# Nanobody edits against a nuclear transport factor 2 family protein

The target was a nuclear transport factor 2 family protein from Chromatiaceae.

Target sequence: MTARSLFIGTALTLVCASALAAPEPAAEVRELFSAHEQALNGHDLKGLMALYVPGDKTVVMGTTPGERWVGGEQIADAYQHFFADFDPGTIKRDCPWVLSDASGDIGWINATCEYQDSLKGVARTYALNVSAVLRKLDGAWKLQAMHFSNPTAP

Starting nanobody, numbered sequentially along the chain: QVQLVETGGGLVQPGGSLRLSCTASGYDIKYYTMNWVRQAPGKGLEWLSGIAPGEGYTYYVDSVKGRFTISRDNAKNTLYLQMNSLQPDDTAVYFCARDSPFISFYGLFPYWGQGTQVTVSS

All structures and binding outcomes here were model predictions, and experiments might show something different.

1. The double mutant Y31->H and P101->V scored above the starting nanobody. In CDR1, H31 kept the tyrosine's contact with target H81 and added a hydrogen bond to target D77. In CDR3, V101 lay against target W69, A78, H81 and F82, as proline had. The added bond or a less constrained loop may have helped, but the edits were not tested separately. Both were carried forward as the running best.

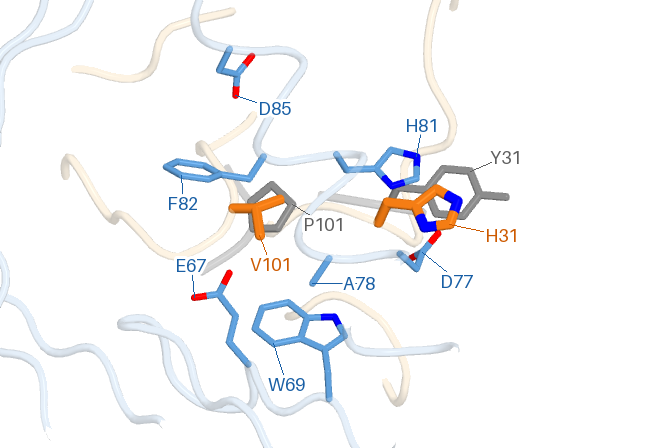
Binder edits Y31->H and P101->V near target W69, D77, H81 and F82, with old side chains gray, new ones orange and target residues blue. Each close-up shows one of several predicted models, with close polar atoms joined by dashes; some don't hold up in repeat predictions, and the text doesn't count them.

2. Y59->I, in CDR2, scored below the running best. Isoleucine still touched target P65, but binder F102 lost a backbone hydrogen bond to target E67, and binder T33 switched its hydrogen bond from target T64 to E67. A flat aromatic ring probably suited the proline better than a branched side chain did.

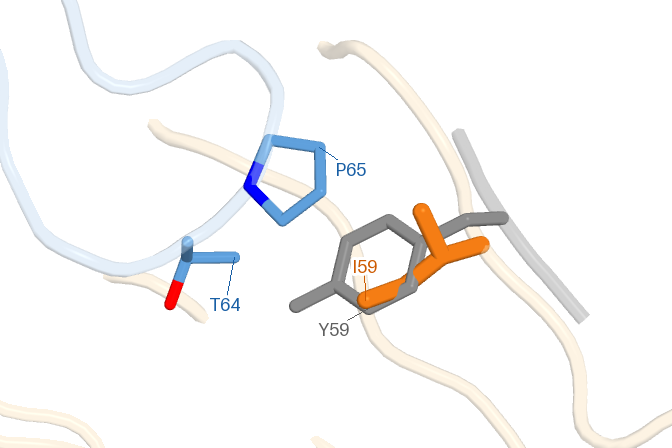
Binder edit Y59->I beside target T64 and P65.

3. Together, H31->Q and F105->W were predicted to be severely damaging. H31 had engaged target D77 and H81, while F105 in CDR3 had rested on target Y126. The mutant could not be placed reliably on the target, so there were no new contacts to explain the result.

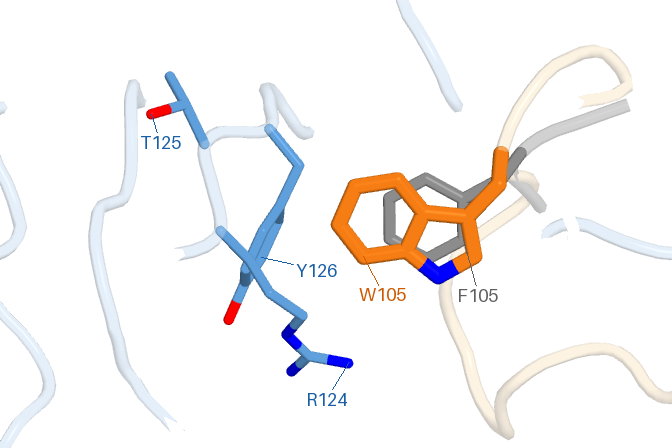
Binder edit F105->W beside target R124, T125 and Y126.

4. The mutant with H31->Y and F105->I scored far below the running best. The restored tyrosine only grazed target D77, giving up the histidine's hydrogen bond and its contact with target H81. I105 kept target Y126 and also reached R124. The losses at position 31 were a plausible cause, though the pairing left this unsettled.

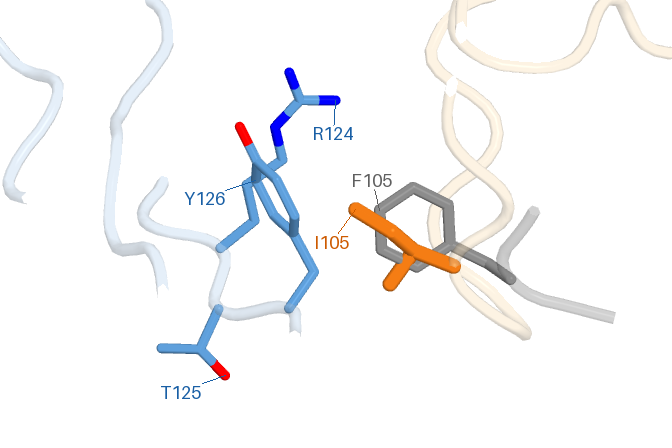
Binder edit F105->I near target R124, T125 and Y126.

5. Y32->R with V101->I was predicted to be very damaging. In CDR1, Y32 had leaned on target H81 and hydrogen-bonded to its backbone, while V101 had sat among target W69, A78, H81 and F82. No dependable bound structure emerged, so the lost ring, the new charge and crowding at 101 all remained possible causes.

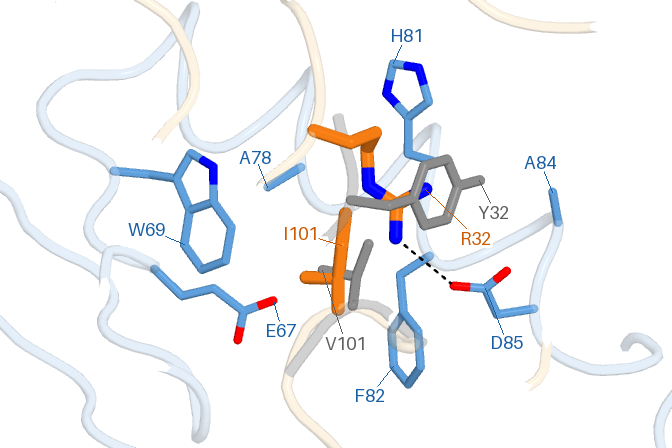
Binder edits Y32->R and V101->I with target W69, A78, H81 and F82.

6. Combining Y57->A and Y59->R in CDR2 gave a mutant that scored far below the running best. The two tyrosines had covered target P65 and G66. A57 made no lasting contact, although R59 still met target P65. This proline-glycine loop has no charged side chain to pair with arginine and probably favored broad rings.

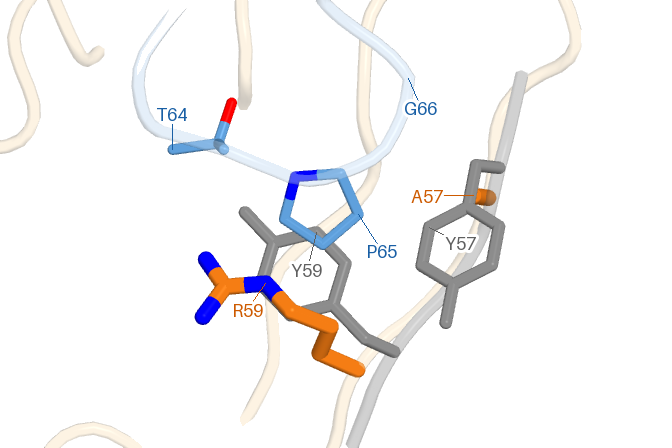
Binder edits Y57->A and Y59->R beside target T64, P65 and G66.

7. The single CDR3 edit F102->Y was predicted to be highly damaging. F102 had nestled among target V60, W69, A78, Y79, F82 and F148, with its backbone hydrogen-bonded to target T63 and E67. The mutant had no trustworthy placement. Tyrosine adds only a hydroxyl, which suggested that this hydrophobic pocket lacked the room or a polar partner for it.

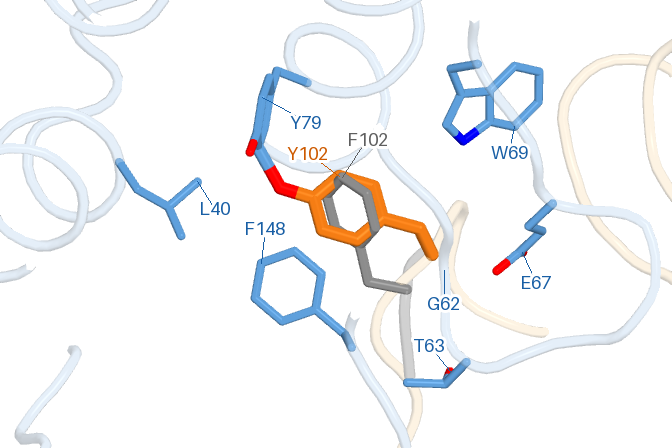
Binder edit F102->Y among target L40, T63, W69, Y79 and F148.

8. With Y57->R and S100->D, the nanobody scored far below the running best. Y57 had covered target P65 and G66, and S100 in CDR3 had hydrogen-bonded to target D85 and R124. The new complex was too uncertain to read. An acid near target D85 could have been repelled, but its effect could not be separated from that of the arginine.

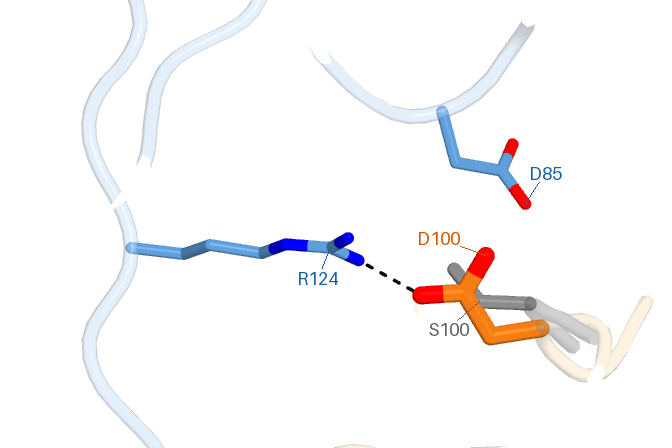
Binder edit S100->D with target D85 and R124.

9. Y32->I was predicted to be damaging. Isoleucine stayed against target H81 but, lacking a hydroxyl, could not keep the hydrogen bond to its backbone. Bonds from binder T33, S100 and F102 to target T64, R124 and E67, respectively, also disappeared. New contacts elsewhere in CDR1 apparently did not compensate.

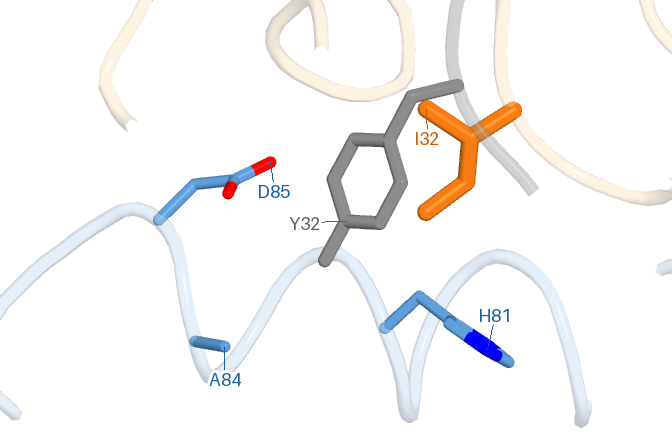
Binder edit Y32->I near target H81, A84 and D85.

10. The F105->E mutant scored above the running best. Phenylalanine had touched target Y126, whereas glutamate held no persistent contact. Binder L108 now met target Y126 and binder S104 settled against target T63 and T64, although binder F102 lost a backbone bond to target T63 and its contact with A78. The benefit may have come from a rearranged CDR3. E105 was carried forward.

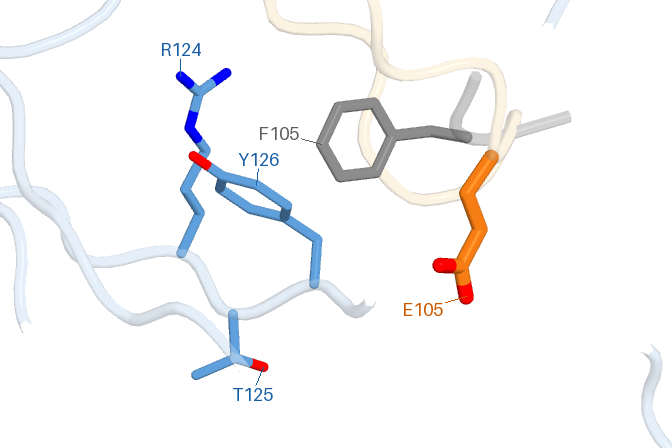
Binder edit F105->E beside target R124, T125 and Y126.

11. E55->D, in CDR2, was predicted to be tolerated, scoring about level with the running best. Glutamate had had no steady partner, and the shorter aspartate formed a salt bridge with target R68. Pairing charges costs them some hydration, which may explain why the bridge brought no clear gain. E55 was retained.

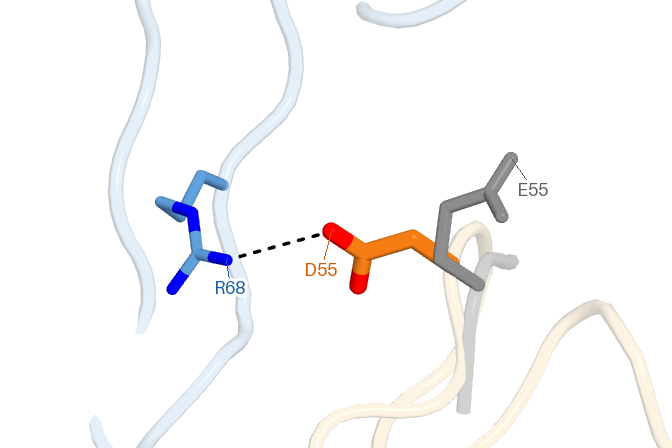
Binder edit E55->D near target R68.

12. D99->I, in CDR3, scored far below the running best. Aspartate had only brushed target T64 and D85, and isoleucine barely reached T64. Elsewhere, binder Y32 lost its bond to the target H81 backbone, binder V101 left H81, and binder Y57 left target G66. The bulky, branched side chain may have displaced the surrounding loops.

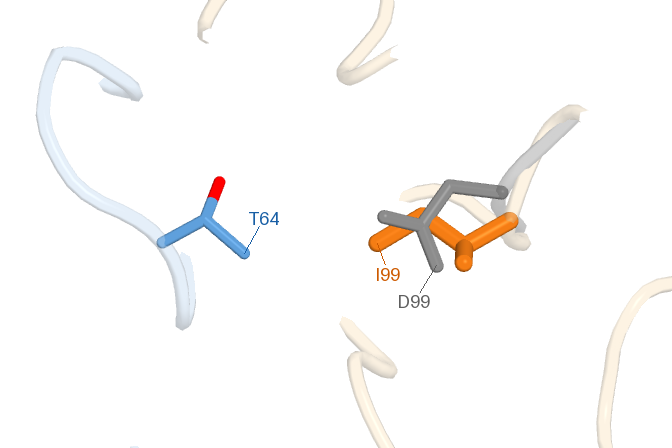
Binder edit D99->I near target T64.

13. The CDR2 edit A52->M was predicted to be strongly damaging. Alanine had sat against target G66, and methionine reached P65 as well. However, binder P53 and Y57 came away from target E67 and G66, and binder H31 lost its bond to target D77. The longer side chain probably wedged a close fit apart.

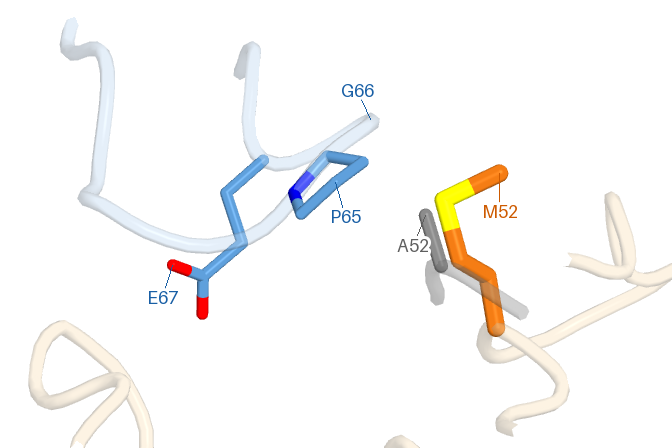
Binder edit A52->M beside target P65, G66 and E67.

14. S100->E scored far below the running best. Serine had linked the oppositely charged target residues D85 and R124, and no reliable binding arrangement was found for the mutant. Glutamate's length or its charge near D85 may have been responsible.

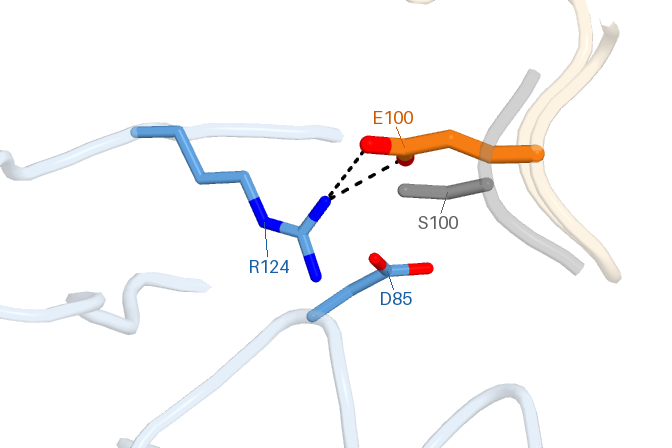
Binder edit S100->E with target D85 and R124.

15. Pairing H31->Y with V101->S was predicted to be severely damaging. The edits removed the histidine that had bonded to target D77 and put a small polar residue where valine had met target W69, A78, H81 and F82. Either could have mattered, and the mutant's position on the target was too doubtful to tell.

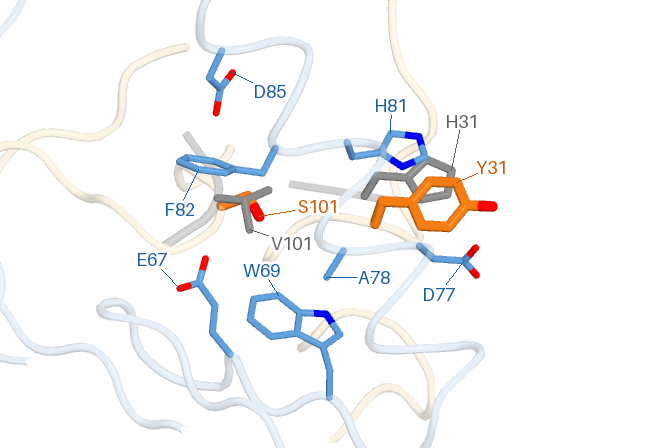
Binder edits H31->Y and V101->S near target W69, D77, H81 and F82.

16. Made alone, S100->D scored far below the running best. In place of serine's hydrogen bonds, aspartate formed a salt bridge with target R124 but also pressed against the like-charged target D85. Binder S104 lost its packing against target T63 and T64, and binder L108 left target Y126. Repulsion and a shifted loop probably outweighed the bridge.

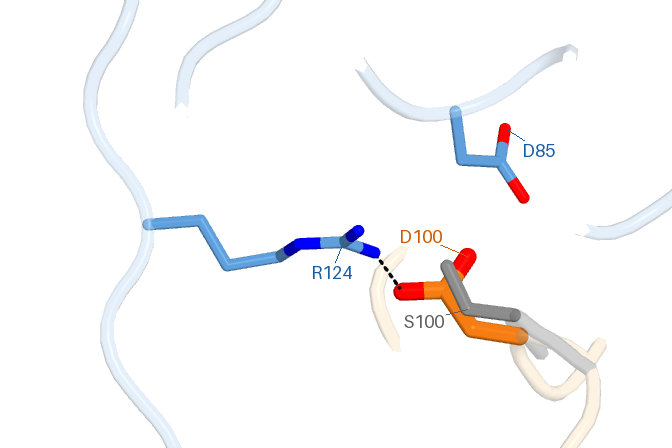
Binder edit S100->D beside target D85 and R124.

17. D99->A was predicted to be advantageous. Alanine gave up aspartate's faint contacts with target T64 and D85, while binder F102 gained target G62 and binder I103 lost target F82. These shifts did not clearly explain the gain. Set beside the isoleucine result, it suggested that small size mattered more than simply removing the charge. A99 was kept.

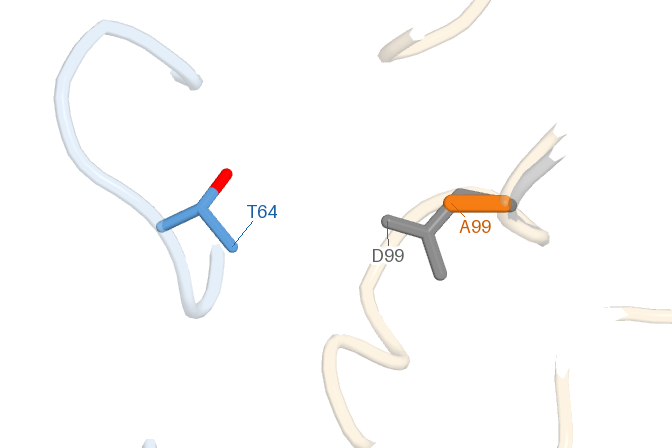
Binder edit D99->A near target T64.

The best design overall carried Y31->H, D99->A, P101->V and F105->E. It scored far above the starting nanobody, and its interface was predicted with confidence.

Final sequence: QVQLVETGGGLVQPGGSLRLSCTASGYDIKHYTMNWVRQAPGKGLEWLSGIAPGEGYTYYVDSVKGRFTISRDNAKNTLYLQMNSLQPDDTAVYFCARASVFISEYGLFPYWGQGTQVTVSS

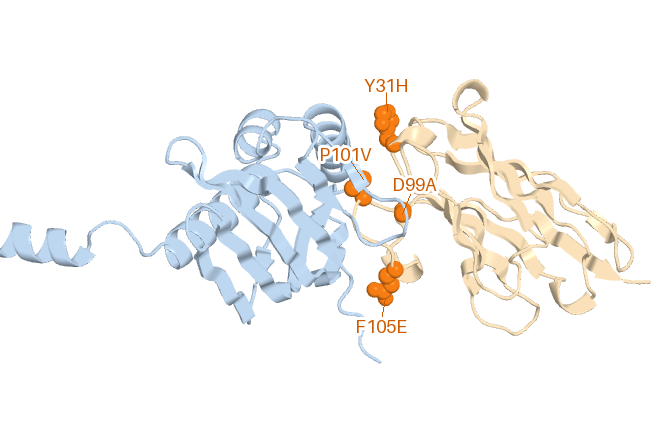
The whole final complex, with the target pale blue, the binder pale orange and side chains that differ from the start as orange spheres.

The predictions favored a binder with a hydrophobic CDR3 core: phenylalanine at 102 in the pocket lined by target V60, W69, Y79, F82 and F148, with valine at 101 beside it. Small, neutral S100 bridged target D85 and R124, and binder R98 paired with D85. In CDR1, the favored residues were rings that could also hydrogen-bond, H31 to target D77 and Y32 to the target H81 backbone. In CDR2, small A52 and aromatic Y57 and Y59 covered the target's T64 to G66 loop, and binder E55 reached target R68 in the final complex. Alanine at binder position 99 and glutamate at 105 were preferred even without steady contacts of their own.

The predictions disfavored a hydroxyl on the ring at binder position 102, an acid at 100, bulk at 52 or 99, and the replacements tried for the tyrosines at 32 and 59. A new salt bridge or extra packing was not enough when neighboring contacts were lost.